Scientist: The target is a GNAT family acetyltransferase from Pedobacter: MKTPIFLRPLAFSDASVSFHWRNNVDVWKFTNYTPSVQVTREIEEEWMHKVLSRTDERRCAICLSENGRYIGNVQLIKINKGEAEFHLFIGEPAFWGMGIGRQATAIMLNIAFGELELERVLLQVYKDNQAAINIYSSFGFEHQAEEPERIVMQLAREAYLQQHLAHLL

The starting nanobody, numbered sequentially rather than by an antibody scheme, is: EVQLVESGGGVVQPGGSLRLSCAASGFTVSKAMMSWVRQAPGKGPEWVSSITGRRGRTMYADSVKGRFTISRDNSKNTLYLQMNSLRPEDTALYYCAKDNTTNGTVEVSSQGTLVTVSS

Predicted complex (target, then binder):
């Protein structure tokens, strides 16, 4: 059973919600990051203004279909020569494990390979995050490289199309 | 409501040609990524070809490159697959599919059209 979501363009006003996520220690408990400085709304707004002015990105808010509640971000960044980096963050731990990450990934990959006509998508995922690795593998992402704490996975357009259509019949 | 109705299958000799059609209703075919998928007896589904909505860019599986051409006719709201130089391994039930960008799922035709390549 999945909690339905939709994506919309990320908006400047979303900073009033997302800065709280930066300060939530539960969000970071499975990473090596420990927040040392409070992120203020102003700091998040400056960041939001900066990223929304970029032209080589597609940034979306993840929202609950039921009521439109904004609960996370998903984006393609560094869009260049048919490639982009994929990033996903659900800022509300209460919504983890509810199929939201998988849905957001599916929608964004459809944008990447359909609307934006990209050739390849890359991502980084922590080595210990087996749930996320399993989700990405199910879309056809494959291990490309290894870093000290993370792995780099890639997805070529042909592999996406084959995997995306494999479950229809 | 979205409907996809495919036709144009049949029996042909190796080296022959067929054109498959997929008549679409409930959406504009030129605004969606559209695909052809085939399923040979005893095998899982195989992606064959896609055409993107915005720019109409085409993609082909390696097994069909140079032999198959995907196209669309916006005035008839119809997707096509021109299949040339057919081989016995192209024998399959062919389905058309439309991506749903709202939820990242795919809508596929319900019946398929059978292509049999045999001498």

How does it sit?

Colleague: All the structures and binding effects here are computed, not measured in a laboratory. The nanobody lies against a mostly helical surface. Its V37, P45, W47, V106 and V108 cover a target stretch containing L161, L165, L168 and L169. Binder D99 hydrogen-bonds to target N110 and H164, while binder T52, R55 and R57 gather around target E117.

Scientist: Is the V106G+V108D variant worse at binding than its parent, the starting design?

Colleague: Yes, it is predicted to be far worse. Binder V106 rests against target H164, L165 and L168, and V108 against L168 and L169. The variant has no reliable placement, but presumably glycine removes nonpolar surface while aspartate brings a charge up to the leucines.

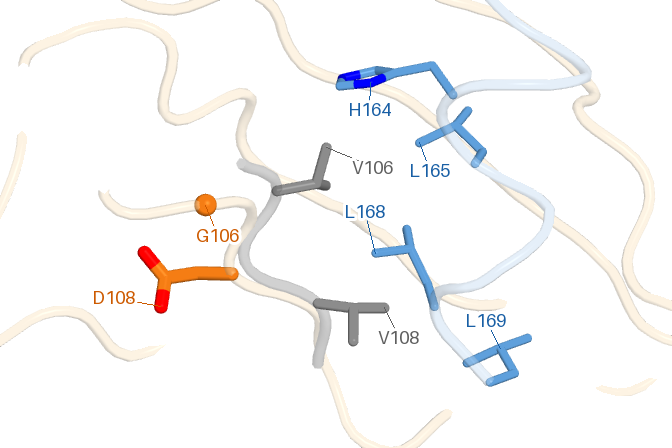
V106G+V108D laid onto the parent's pose, with old side chains gray, new ones orange, and target H164, L165, L168 and L169 blue. Each close-up shows one of several predicted models, with close polar atoms joined by dashes; the text goes by what most predictions agree on, which may be fewer bonds.

Scientist: If R55L+T101S is adopted, is it worth keeping?

Colleague: Not especially; predicted binding barely changes, so the parent stays. Leucine keeps R55's packing and backbone hydrogen bond with target E117, suggesting that arginine's charge is dispensable in this setting. Either residue at 101 only grazes target I107 and N110, though binder D99 loses its packing against N110.

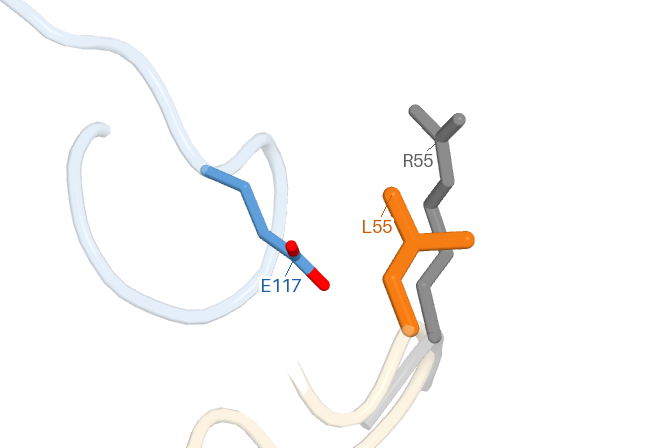
R55L beside target E117.

Scientist: Is T102E predicted to strengthen or weaken binding?

Colleague: Neither; it stays about the same, and the substitution is left out. Threonine and glutamate both just brush target I107, so the new charge probably finds little to gain or disturb.

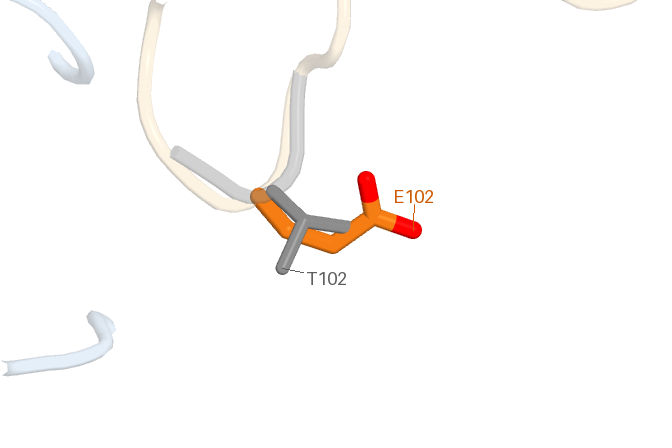
T102E, with no target residue close enough to draw.

Scientist: Does N103S bind worse than the parent?

Colleague: No, it is predicted to bind better, and it becomes the parent. Serine, like asparagine, makes only glancing contact with target A106 and I107. A smaller side chain may suit this part of the binder's CDR3 loop, but the contacts don't explain the gain.

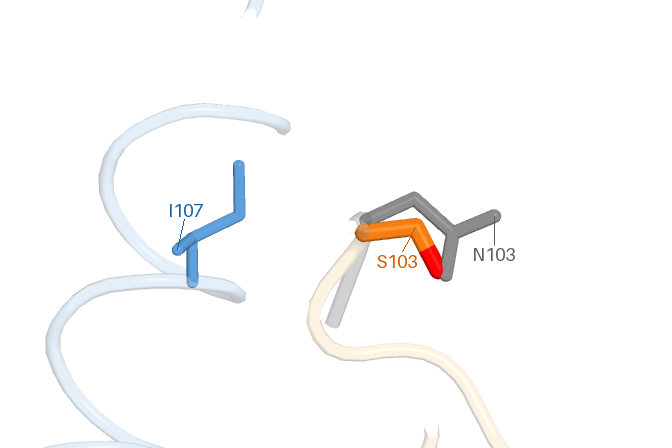
N103S near target I107.

Scientist: Would T52R+V106Y be worth keeping?

Colleague: No, predicted binding declines sharply, with no dependable pose. In the parent, T52 packs against and hydrogen-bonds to target E117, and V106 nestles against target H164, L165 and L168. Both replacements are much larger and could crowd these sites, but neither is tested alone.

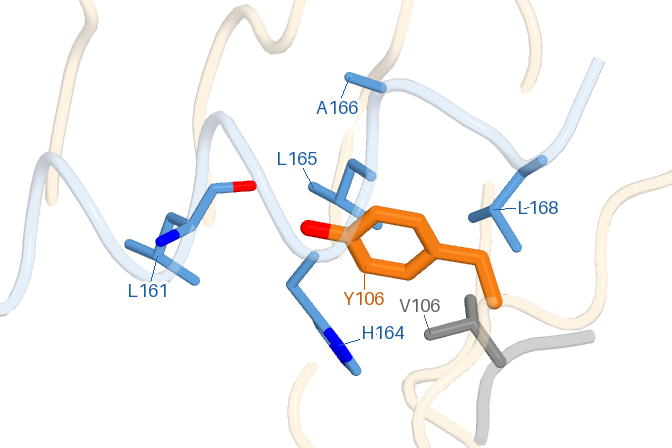
V106Y laid onto the parent's pose, with target L161, H164, L165, A166 and L168.

Scientist: Is D99Q+T102V expected to strengthen or weaken binding?

Colleague: It is expected to weaken it greatly, and the variant's placement is uncertain. Binder D99 hydrogen-bonds to target N110 and H164, whereas T102 hardly reaches target I107. The longer, neutral glutamine may break those bonds, though valine could contribute to the loss.

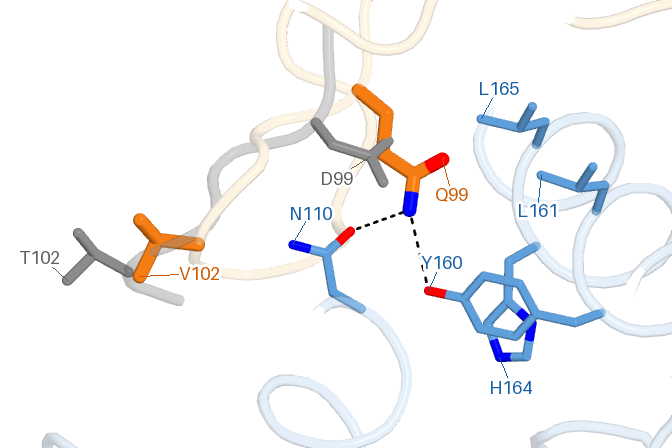
D99Q+T102V with target N110, Y160, L161, H164 and L165.

Scientist: Is S103W a worse binder than the parent?

Colleague: Yes, much worse in the prediction, with no convincing pose. Serine only skims target A106 and I107, but light contact need not mean spare room. Tryptophan's large ring probably doesn't fit beside that helix.

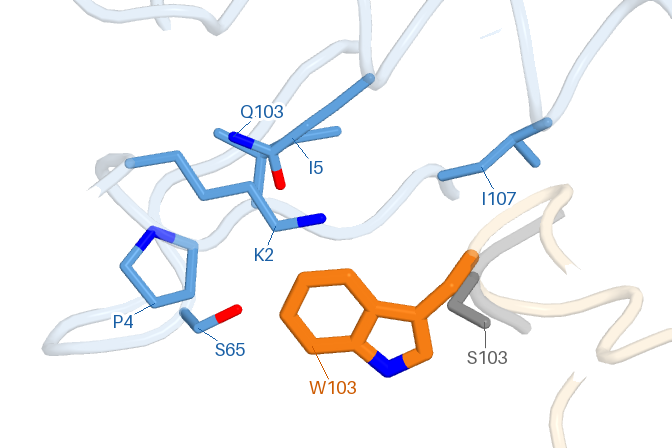
S103W with target K2, P4, I5, S65, Q103 and I107.

Scientist: Would adopting G104V pay off?

Colleague: No, computed binding falls steeply, and the variant can't be placed with confidence. Binder G104 lightly touches target A106, I107, N110 and H164. A branched side chain may crowd them, or the loop may need a backbone shape that glycine adopts more easily.

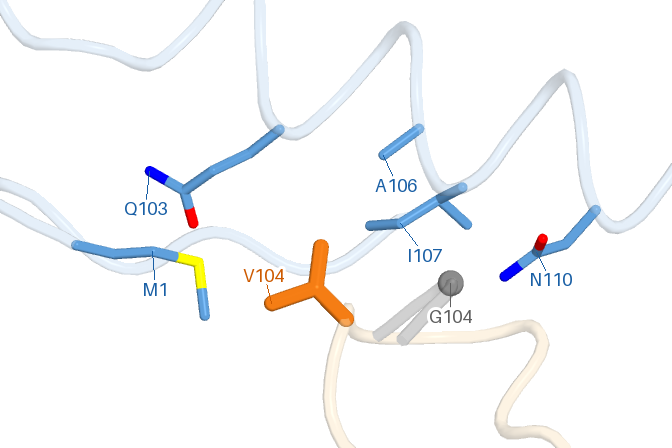
G104V with target M1, Q103, A106, I107 and N110.

Scientist: Does T101Y+G104Y strengthen or weaken predicted binding?

Colleague: It weakens it severely, leaving no trustworthy pose. Both parent residues sit lightly against target I107 and N110, where aromatic rings may lack room. That agrees with G104V, although this step doesn't separate the two tyrosines.

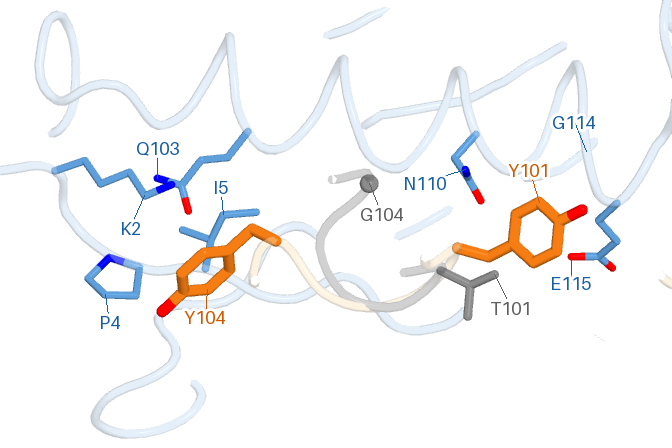
T101Y+G104Y laid onto the parent's pose, with target K2, P4, I5, Q103, N110, G114 and E115.

Scientist: Is K31D+T101S worse at binding than the parent?

Colleague: No, modelled binding is better, and both substitutions join N103S in the parent. Binder position 31 has no consistent target contact before or after, and serine at 101 grazes target I107 and N110 as threonine does. Overall charge or loop shape might matter, but the contacts offer no explanation, and neither substitution can take the credit.

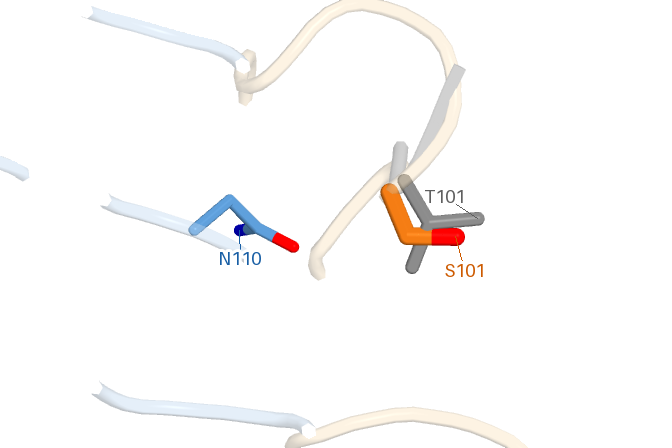
T101S beside target N110.

Scientist: If V106E+V108K goes in, is it worth keeping?

Colleague: No, predicted binding drops a long way, and no reliable pose emerges. The parent's valines cover target H164, L165, L168 and L169. Although glutamate and lysine balance in charge, burying them against leucines is probably costly, since they must shed water.

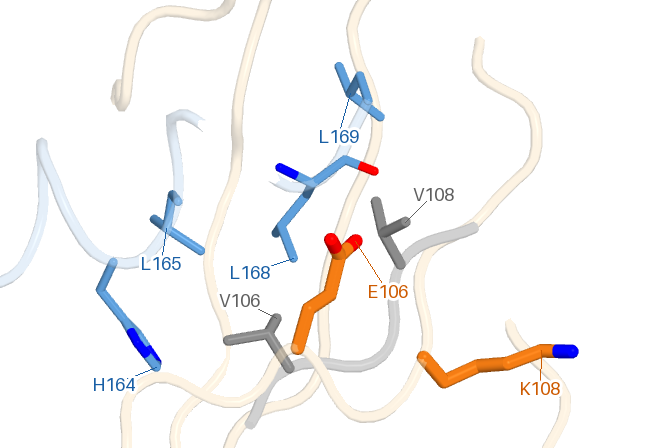
V106E+V108K laid onto the parent's pose, with target H164, L165, L168 and L169.

Scientist: Is G53P+S103T predicted to strengthen or weaken binding?

Colleague: It is predicted to strengthen it, and both are carried forward. Binder G53 has no steady contact, whereas proline packs against target G114, which binder T52 now meets too. Threonine at 103 brushes target Q103 as well as A106 and I107. Proline may stiffen its loop while covering the backbone that the target's glycine leaves exposed, but the gain belongs to the pair.

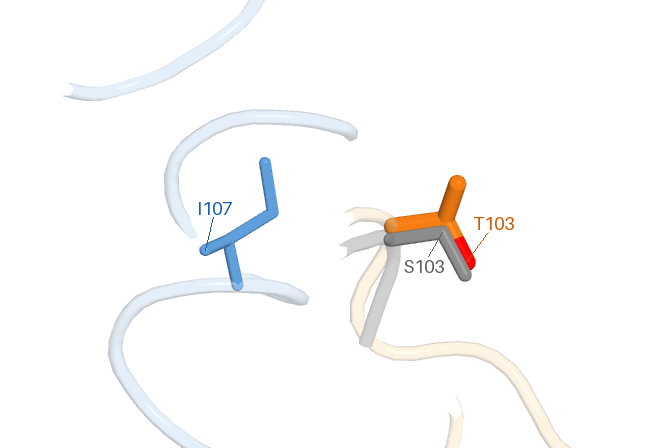
S103T near target I107.

Scientist: Does R55L+S101T bind worse than this parent?

Colleague: Yes, it is computed to be far worse. Binder R55 now hydrogen-bonds to the backbone of target E115 and forms a salt bridge with E117; leucine keeps only the packing against E117. Binder T52 also loses target G114, and V108 loses target L169, although D99 gains packing against target N110. Position 101 keeps its faint contacts. Arginine's added polar contacts may explain the contrast with R55L+T101S, but position 101 also changes in the opposite direction.

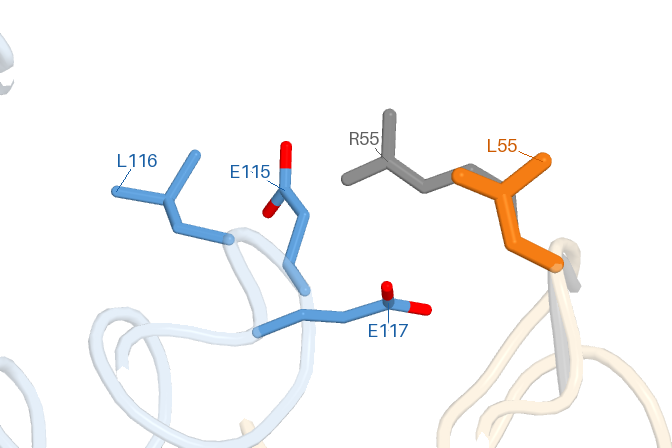
R55L with target E115, L116 and E117.

Scientist: Would R55H+R57Y be worth adopting?

Colleague: No, predicted binding declines. Histidine hydrogen-bonds to target E117 but lacks the salt bridge and the bond to E115. Tyrosine still lies against E117, giving up binder R57's salt bridge with target E119 while removing a like charge near target R157. Binder M33, W47 and T52 also lose contacts. The lost attractions plausibly outweigh the relieved repulsion.

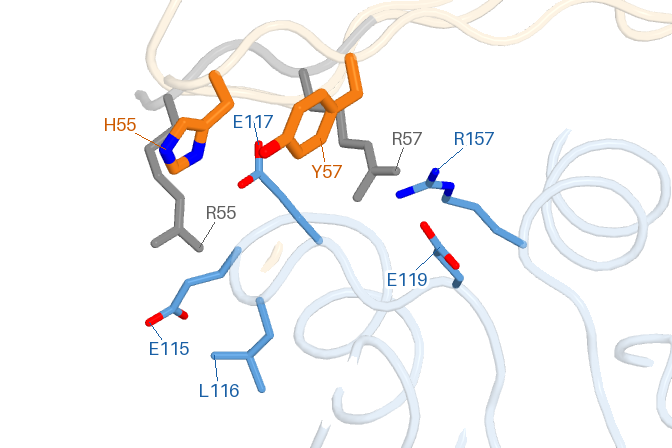
R55H+R57Y with target E115, L116, E117, E119 and R157.

Scientist: Which way does M33Y move predicted binding?

Colleague: It weakens it greatly, with no dependable placement. Binder M33 leans on target L161, and its flexible chain probably fits a space that a rigid, hydroxyl-bearing ring cannot.

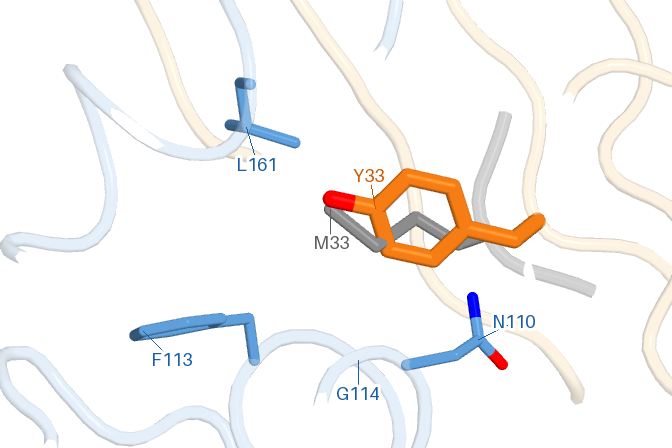
M33Y with target N110, F113, G114 and L161.

Scientist: Which design ranks highest overall?

Colleague: The one carrying K31D+G53P+T101S+N103T. It is predicted to bind far better than the start, with a confidently modelled interface: EVQLVESGGGVVQPGGSLRLSCAASGFTVSDAMMSWVRQAPGKGPEWVSSITPRRGRTMYADSVKGRFTISRDNSKNTLYLQMNSLRPEDTALYYCAKDNSTTGTVEVSSQGTLVTVSS

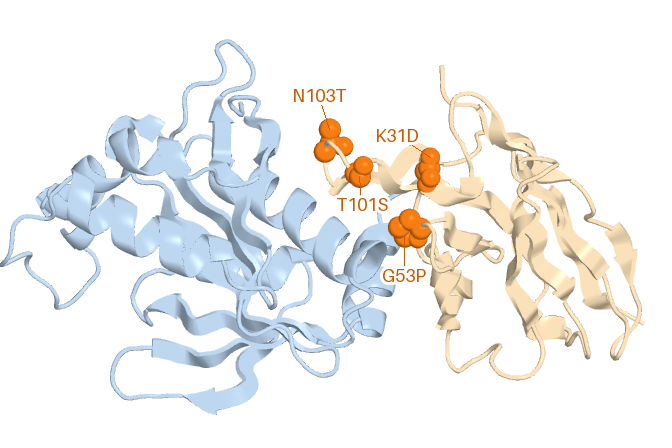
The final complex, with the target pale blue, the binder pale orange and side chains that differ from the start as orange spheres.

Scientist: What does this target want from a binder?

Colleague: The predictions favor nonpolar cover for target L161, L165, L168 and L169, supplied by binder M33, V106 and V108 alongside framework residues such as V37, P45 and W47. Around that patch, they favor binder D99 bonding to target N110 and H164, T52 at target E117, and arginines at 55 and 57 facing the acidic E117 and E119. They also favor glycine at binder 104 and a small hydroxyl side chain at 103, with P53 supported only together with T103, and D31 only together with S101. They argue against charged pairs at 106 and 108, replacing both arginines, and added bulk at 33, 103 or 104 in the form of tyrosine, tryptophan or valine, respectively.